Side-chain substitutions in a minibinder against a Bacteroidota Activator of Hsp90 ATPase-like protein

The target was the Activator of Hsp90 ATPase-like protein from Bacteroidota.

Target sequence: MKKLEFKINIAANPQKVWDTMLNLETYQEWVGVSWPGSTYKGEWKQGQELRFVSTEGGGTLAKVEELQPQAYIFAKHIAVINNDGTEDRSSEIAQGWIGTTEAYTFTESNGGTELKVELHTSPEWESMFNEGWPDALAKLKEICERP

Starting binder sequence: SNRFRDFILLFLSIKEAKKRLGRDLSDDEVAFTYDVWRDELRANPALRNDAEGLAQIVAAKVKARQ

The two are predicted to dock like this:
Amino acid sequence: MKKLEFKINIAANPQKVWDTMLNLETYQEWVGVSWPGSTYKGEWKQGQELRFVSTEGGGTLAKVEELQPQAYIFAKHIAVINNDGTEDRSSEIAQGWIGTTEAYTFTESNGGTELKVELHTSPEWESMFNEGWPDALAKLKEICERP
Amino acid sequence: SNRFRDFILLFLSIKEAKKRLGRDLSDDEVAFTYDVWRDELRANPALRNDAEGLAQIVAAKVKARQ
Repeated sequence: MKKLEFKINIAANPQKVWDTMLNLETYQEWVGVSWPGSTYKGEWKQGQELRFVSTEGGGTLAKVEELQPQAYIFAKHIAVINNDGTEDRSSEIAQGWIGTTEAYTFTESNGGTELKVELHTSPEWESMFNEGWPDALAKLKEICERP
Repeated sequence: SNRFRDFILLFLSIKEAKKRLGRDLSDDEVAFTYDVWRDELRANPALRNDAEGLAQIVAAKVKARQ
């Protein structure tokens, strides 16, 4: 596993950043600059499972291991989702994917929010994440800072 | 996060490249495989719906680099 970290300062309070990040319509907007068609199904509650999918199906099942409103999210990937919506826990791709994690930390800073994204993932995904996350976070910042 | 369709596609291209080389990829080869995969999808976005075809194209270019 390799640790990746992305940070951005957003001129909006933690509640605004949290709401914008997780609201389905704005979620699709900011993630979609790097990963078009991204959406999710389920609820952001500790212990719940979320289905992160594309509009054509396929994606990942993640468990919300910890959630502190407006402060922290820790999620673990627990299955690959096939294009037909079935879960895959046994394939080679699933065995390499399951157990990777995403964490989001929202810290009030200088009248705004520092958002930190931490990934524990396979080295094979590093180039995609390094290319995609900065652009997605820049879009999230833009949306949060709209008048 | 919702980049997971692209993960699956990239994983399959890496797997096919390993198969054609008969070994694991070095860090440099993983980075090159990503660059080829990204460029192929940019040139022909319809390949997102043809994971096997994309993997064959990418793996052939990775092998040819040797």

The structures and binding effects described here, however plausible, were computed rather than measured.

Round 1. F11Y added a hydroxyl to the binder's Phe11, a helix 1 residue that lay against Glu92 and Ile93 of the target. The modelled interface was about as good as before. Tyrosine kept the contact with Ile93 but not with Glu92, so the hydroxyl appeared to bring nothing useful. The starting design remained the running best.

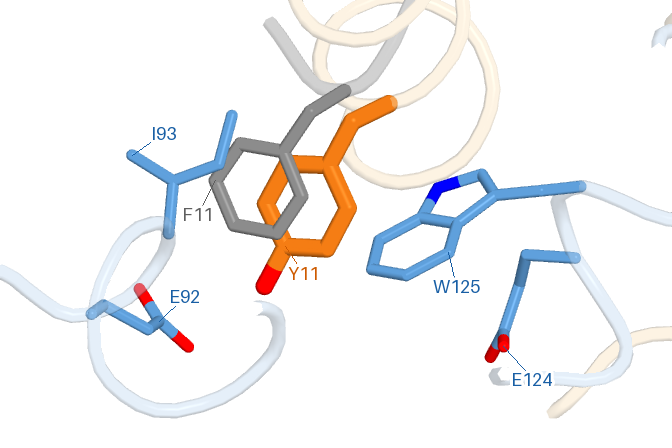
F11Y, with the old side chain in gray, the new one in orange, and target residues Glu92, Ile93, Glu124 and Trp125 in blue. These views use one predicted model apiece and draw its polar contacts as dashes; the text follows the consensus of the predictions, so the two can differ.

Round 2. One turn further along helix 1, Ile14 rested on the target's Glu124, and I14F replaced it with an aromatic ring. Predicted binding hardly moved, and the substitution was not kept. Phenylalanine touched the same glutamate and nothing more, which suggested that the extra bulk had found no further surface to cover.

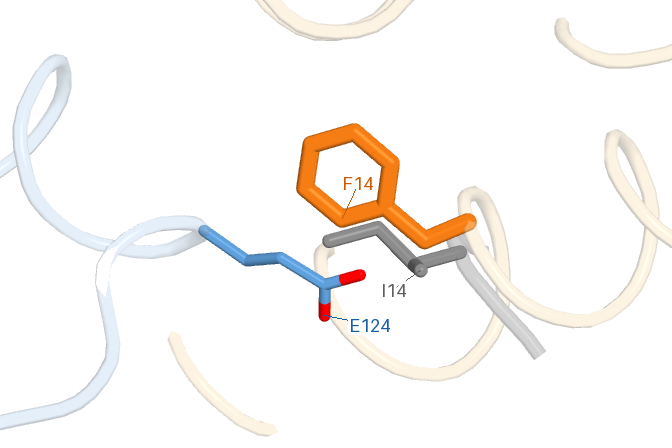
I14F beside the target's Glu124.

Round 3. F7H put a smaller, more polar ring in place of Phe7, which projected from helix 1 into a hydrophobic patch formed by the target's Trp97, Trp125, Met128 and Phe129. By the model, the variant was about as likely to bind as the running best. Histidine reached the same residues and added a backbone hydrogen bond with Trp125. Any gain may have been offset by the cost of burying a polar ring, and Phe7 stayed.

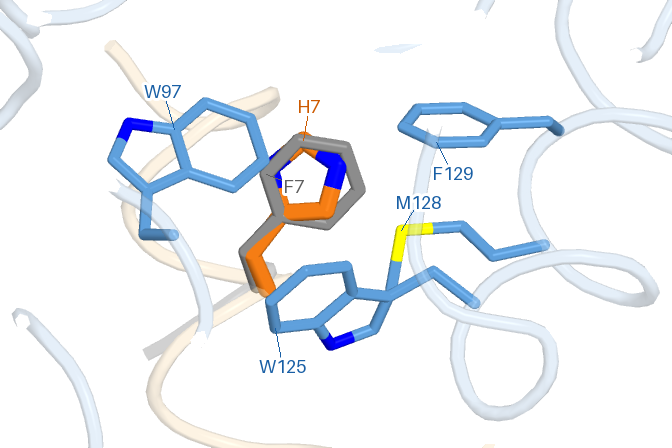
F7H among the target's Trp97, Trp125, Met128 and Phe129.

Round 4. The binder's Asp6, also in helix 1, leaned on the target's Met128 before D6H exchanged its carboxylate for an imidazole. This was predicted to leave binding much the same. His6 still lay against Met128 and found no new partner, so that contact did not seem to depend on a negative charge. The running best was unchanged.

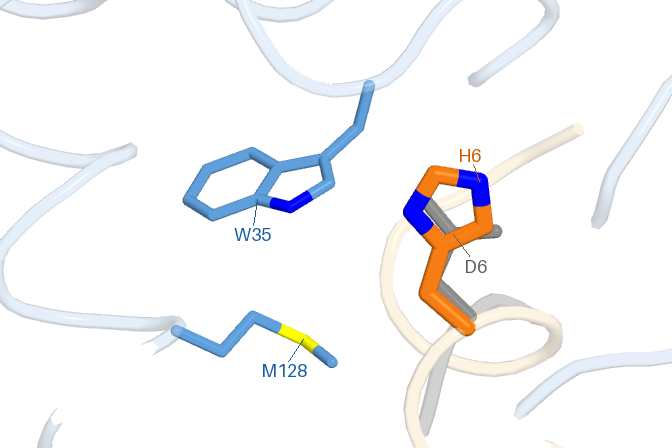
D6H with Trp35 and Met128 of the target.

Round 5. In helix 2, Tyr34 covered the target's Ser127, Met128 and Glu131 and was hydrogen-bonded to Glu131. Y34N shortened it to a small amide. The modelled interface neither improved nor deteriorated appreciably. Asn34 sat against Ser127 and hydrogen-bonded to it and to the backbone of the target's Glu124. Meanwhile, the binder's Leu10 left Met128 and its Arg38 lost a salt bridge with Glu131. The new polar contacts probably balanced these losses, and tyrosine was retained.

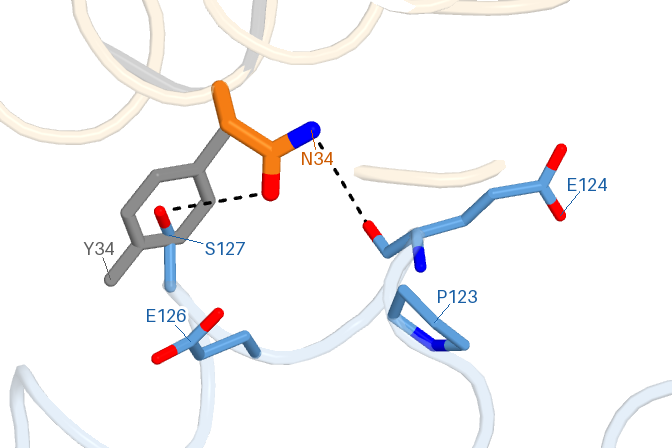
Y34N, with the old binder laid onto the new pose, near the target's Pro123, Glu124, Glu126 and Ser127.

Round 6. D6N removed the charge of Asp6, the helix 1 neighbor of the target's Met128, while nearly preserving its shape. The result was expected to be neither a stronger nor a weaker binder and was set aside. Asparagine held on to Met128, although the binder's Lys15 no longer lay against the target's Glu92. Together with the histidine variant, this pointed to a fairly tolerant position.

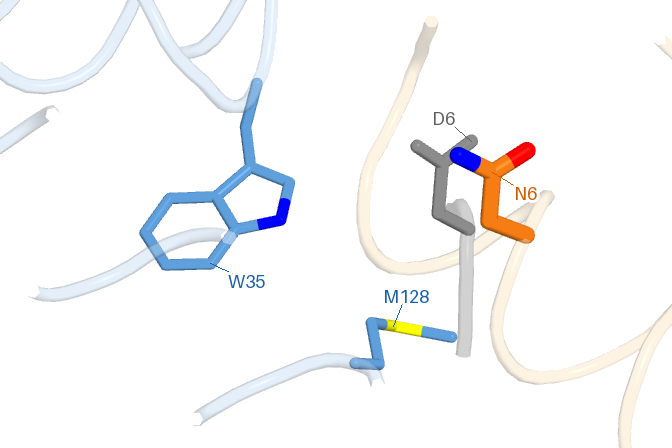
D6N near the target's Trp35 and Met128.

Round 7. Y34F took away only the hydroxyl through which the binder's Tyr34 hydrogen-bonded to the target's Glu131. It made little difference to predicted binding. The ring still spanned Ser127, Met128 and Glu131 on the target, so the missing hydrogen bond was apparently worth little, perhaps because water could satisfy the glutamate equally well. The starting design stayed in place.

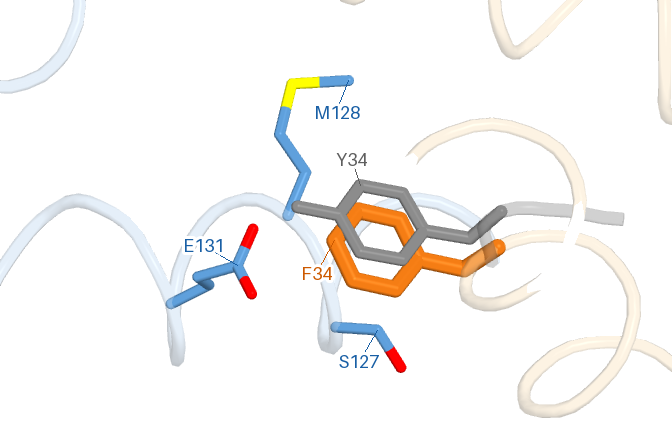
Y34F against Ser127, Met128 and Glu131 of the target.

Round 8. Val30, a turn before Tyr34 in helix 2, touched only Glu124 of the target, and V30L lengthened it by one carbon. The modelled interface improved greatly. Leucine reached the target's Pro123 as well as Glu124. Elsewhere, the binder's Asn2 gained a hydrogen bond to the target's Ser54, while its Asp27 came close to the like-charged Glu126 of the target. Better nonpolar coverage of the proline was the likely benefit, possibly helped by leucine suiting a helix better than valine does. This variant became the running best.

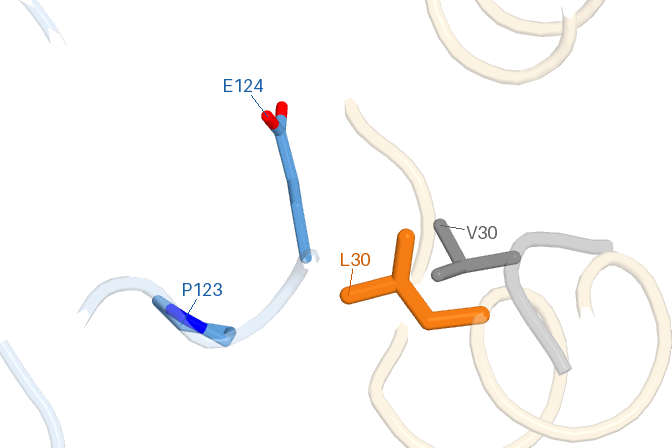
V30L beside the target's Pro123 and Glu124.

Round 9. F11Y was made again, now in the Leu30 design, where Phe11 contacted the target's Glu92, Ile93 and Trp125. The model rated it about as likely to bind as the running best. This time the hydroxyl hydrogen-bonded to Glu92, but the ring lost Trp125. The binder's Arg3 gained a salt bridge with the target's Glu102, and its Asn2 lost a hydrogen bond to the backbone of the target's Gly57. These exchanges seemed to cancel, and Phe11 was kept.

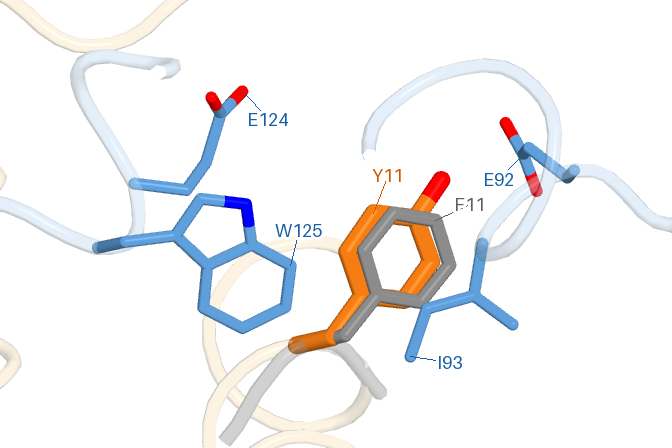
F11Y with the target's Glu92, Ile93, Glu124 and Trp125.

Round 10. I8A trimmed Ile8, which met the target's Ile93 from helix 1, down to a methyl group. Predicted binding held roughly steady. Alanine only grazed Ile93, but the binder's Phe4 picked up that residue and may have compensated, amid other shifts that included lost hydrogen bonds from the binder's Asn2. A large side chain seemed dispensable here, though the substitution was not carried forward.

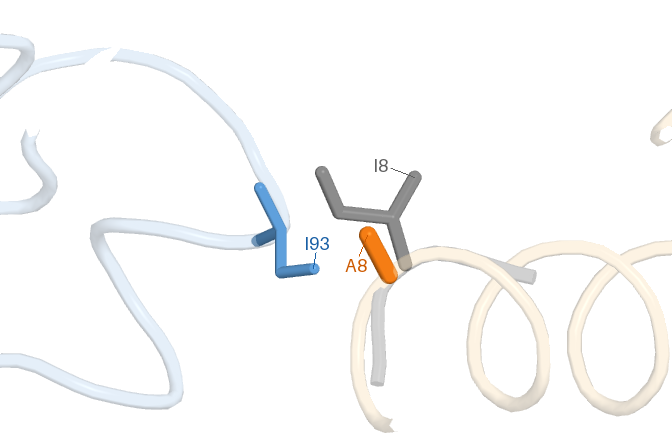
I8A next to Ile93 of the target.

Round 11. Asp27 in helix 2 formed a salt bridge with the target's Lys2 while sitting near the target's Glu126. D27E extended it by a methylene. The modelled interface came out about level, so aspartate stayed. Glutamate kept both the salt bridge and the like-charged neighbor, and presumably left the balance of attraction and repulsion where it had been.

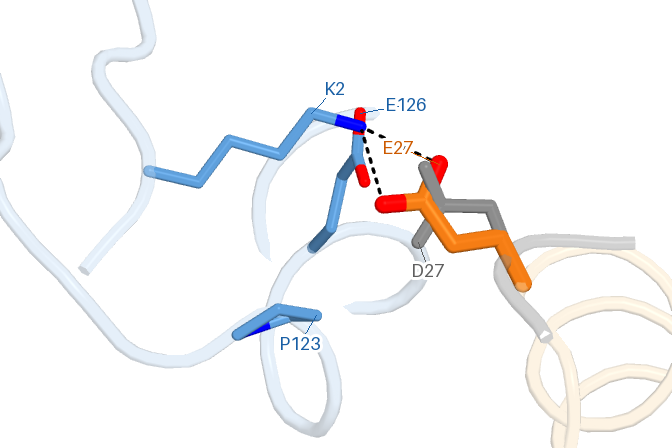
D27E with the target's Lys2, Pro123 and Glu126.

Round 12. Near the start of helix 1, Phe4 lay against the target's Gly59, Val80 and Trp97. F4M swapped its rigid ring for a flexible thioether chain. The substitution was predicted to improve binding and joined Leu30 in the running best. Methionine had the same partners, so the contacts alone did not explain the gain. It may have fitted their shape more comfortably, and it may also have helped that the binder's Asp27 was no longer close to the target's Glu126.

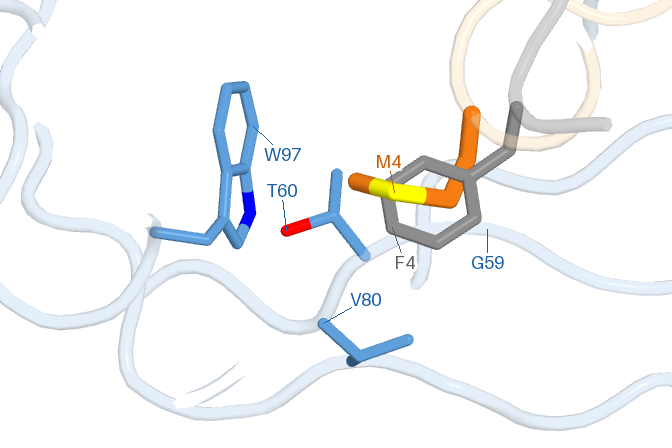
F4M among Gly59, Thr60, Val80 and Trp97 of the target.

Round 13. R5E reversed the charge of Arg5, a helix 1 residue that formed a salt bridge with the target's Glu56. The variant was expected to be a stronger binder, and it became the running best. Glu5 gave up the salt bridge and hydrogen-bonded to the target's Ser54 instead. Surface ion pairs often contribute little once the loss of hydration is paid for, so a well-placed bond to the serine was plausibly worth more.

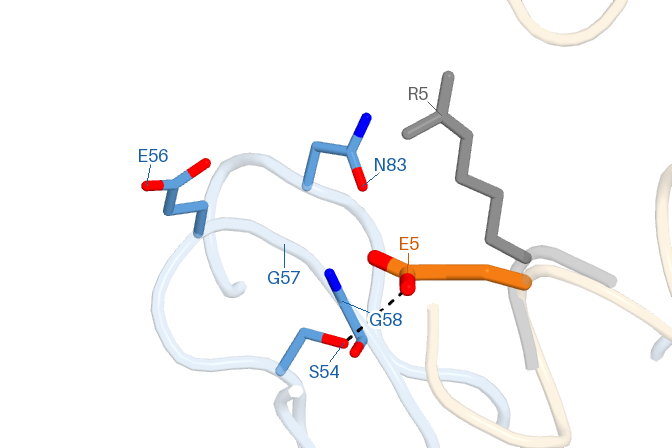
R5E near the target's Ser54, Glu56, Gly57, Gly58 and Asn83.

Round 14. Arg38 in helix 2 was paired with the target's Glu131, and R38K kept its charge while replacing the guanidinium with an amine. The modelled interface deteriorated. Lysine lay against Glu131 and still formed a salt bridge, but the binder's Arg42 lost its own bridge to that glutamate, and its Asn2 lost the hydrogen bond to the target's Ser54. Arginine's reach and geometry probably allowed Glu131 to be shared with Arg42 in a way that lysine's did not. Arg38 was retained.

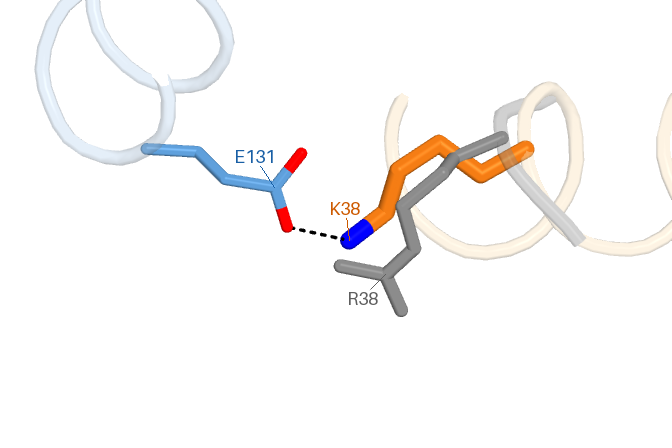
R38K facing the target's Glu131.

Round 15. Y34R placed a long cationic side chain where the binder's Tyr34 covered Ser127, Met128 and Glu131 of the target. By the model, this design was far less likely to bind, and it was dropped. Arg34 touched Ser127 and Met128 and formed a salt bridge with Glu131. However, the binder's Leu30 came off the target's Pro123, its Asp27 lost the target's Lys2, and its Asn2 lost the bond to the target's Ser54. Since asparagine had been tolerated earlier, loss of the ring was an unlikely sole cause. More plausibly, another positive charge crowded the binder's Arg38 and Arg42 and shifted helix 2.

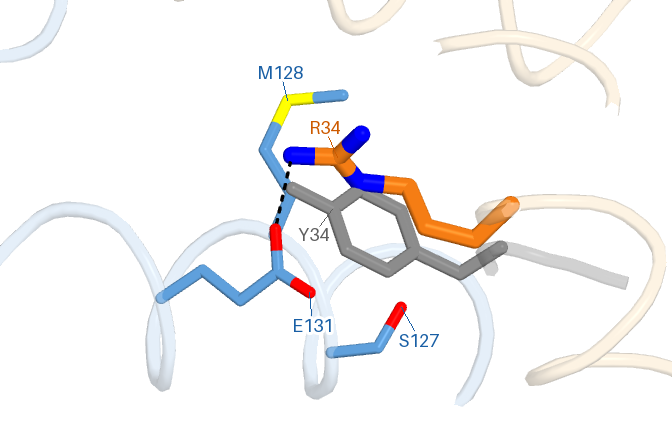
Y34R with the target's Ser127, Met128 and Glu131.

Round 16. E5L put a nonpolar side chain in place of the binder's Glu5, the helix 1 partner of the target's Ser54. It was predicted to impair binding, so glutamate stayed. Leucine made no lasting contact with the target, and the binder's Asn2 lost a hydrogen bond to the backbone of the target's Gly58. Glutamate had now fared better than both arginine and leucine, consistent with a preference for a hydrogen-bond acceptor here.

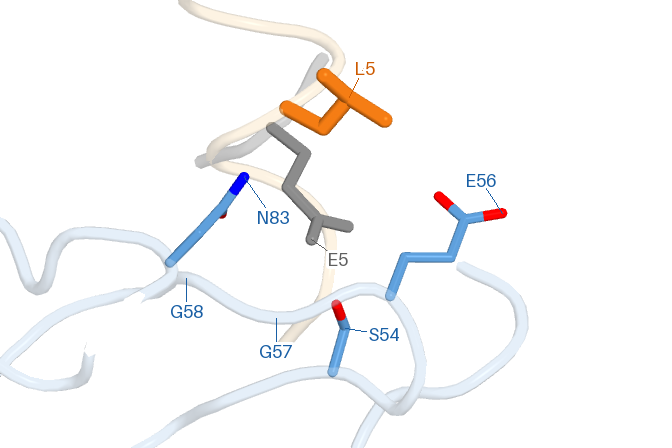
E5L near Ser54, Glu56, Gly57, Gly58 and Asn83 of the target.

Round 17. R38N replaced the binder's Arg38, salt-bridged to the target's Glu131, with a short neutral amide. A weaker binder was expected, and the running best stood. Asparagine scarcely reached the glutamate. Taken with the lysine result, this suggested that the position needed both a positive charge and arginine's particular length and shape.

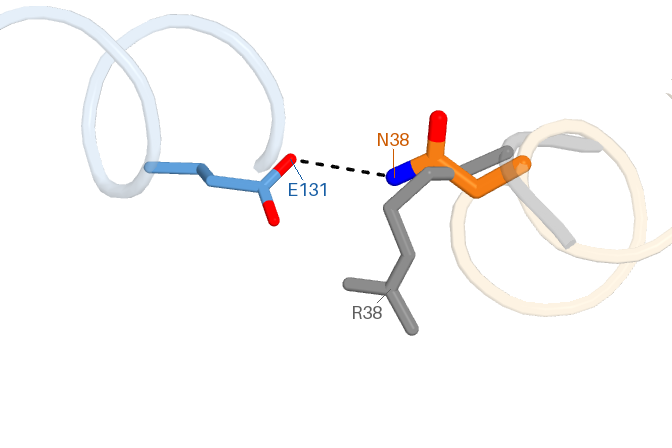
R38N and Glu131 of the target.

Round 18. At the start of helix 1, Arg3 lay along the target's Trp35 and formed a salt bridge with the target's Glu102. R3M made it uncharged. Predicted binding was essentially unchanged. Methionine kept Trp35 and added the target's Trp97 and Phe129, but the salt bridge was gone, as was a backbone hydrogen bond between the binder's Ser1 and the target's Pro36. Nonpolar contact apparently replaced polar contact at about equal value, and arginine was kept.

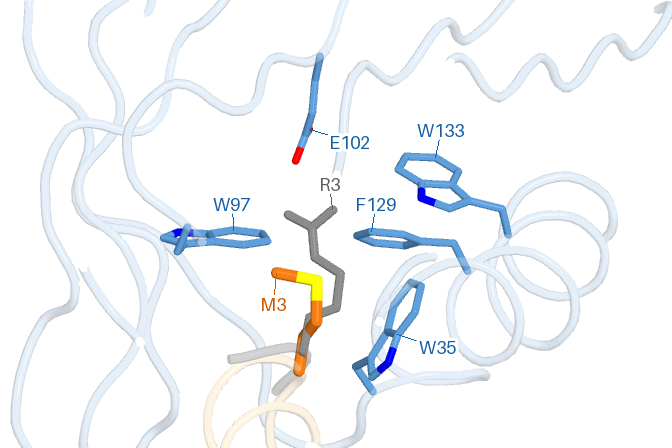
R3M among the target's Trp35, Trp97, Glu102, Phe129 and Trp133.

Round 19. F7V put a small branched side chain in place of Phe7, the helix 1 ring that sat among the target's Trp97, Trp125, Met128 and Phe129. The modelled interface improved, and the substitution was carried forward. Valine kept all those partners and added a backbone hydrogen bond with Trp125, although histidine had made that bond without benefit. The binder's Arg3, Met4 and Asp6 gained contacts with the target's Phe129, Thr60 and Trp35, respectively. A compact nonpolar residue may have let helix 1 settle closer. That seemed to outweigh the loss of the binder's Ile8 and Trp37 from the interface and of its Asn2 hydrogen bond to the target's Ser54.

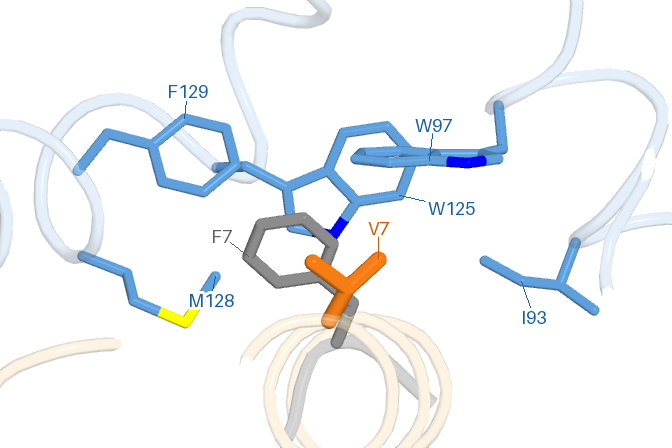
F7V with the target's Ile93, Trp97, Trp125, Met128 and Phe129.

The best design overall was the round 19 variant, which carried F4M, R5E, F7V and V30L. It was expected to be a far stronger binder than the starting design, and its interface was predicted with confidence.

Final binder sequence: SNRMEDVILLFLSIKEAKKRLGRDLSDDELAFTYDVWRDELRANPALRNDAEGLAQIVAAKVKARQ

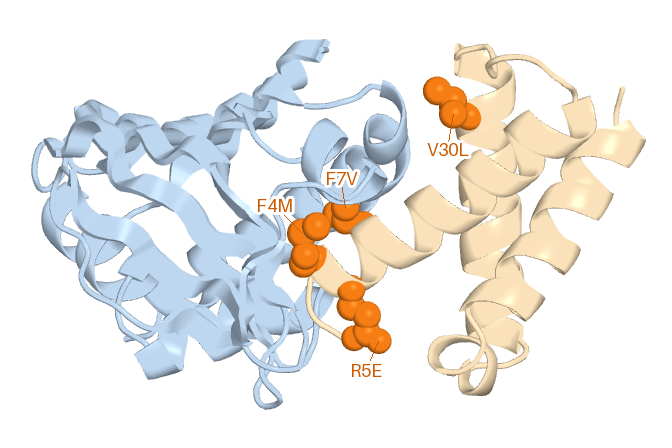
The whole final complex, with the target in pale blue, the binder in pale orange and the side chains that differ from the start as orange spheres.

Against this target, the predictions favored nonpolar side chains sized to their sites. In binder helix 1, that meant a flexible methionine at position 4 against the target's Gly59, Thr60, Val80 and Trp97, and a compact valine at position 7 in the patch of Trp97, Trp125, Met128 and Phe129. Both ranked above phenylalanine, and the binder's Leu10 and Phe11 completed that face. In helix 2, a leucine at position 30, long enough to reach the target's Pro123, gave the largest predicted gain.

Among the binder's polar residues, the predictions favored arginine at position 38, sharing the target's Glu131 with Arg42, and glutamate at position 5. The reason for the latter remained tentative, because its bond to the target's Ser54 was not among the final design's contacts. The binder's Arg3, Lys15, Lys18 and Asp27 supplied further salt bridges to the target's Glu102, Glu92, Glu124 and Lys2, respectively.

Binder positions 3, 6, 8, 11, 14 and 27 tolerated the few alternatives tried, and position 34 accepted tyrosine, phenylalanine or asparagine. The choices to avoid, by the model, were leucine at position 5, lysine or asparagine at position 38 and, above all, arginine at position 34, where a new salt bridge came with the loss of contacts elsewhere in the interface.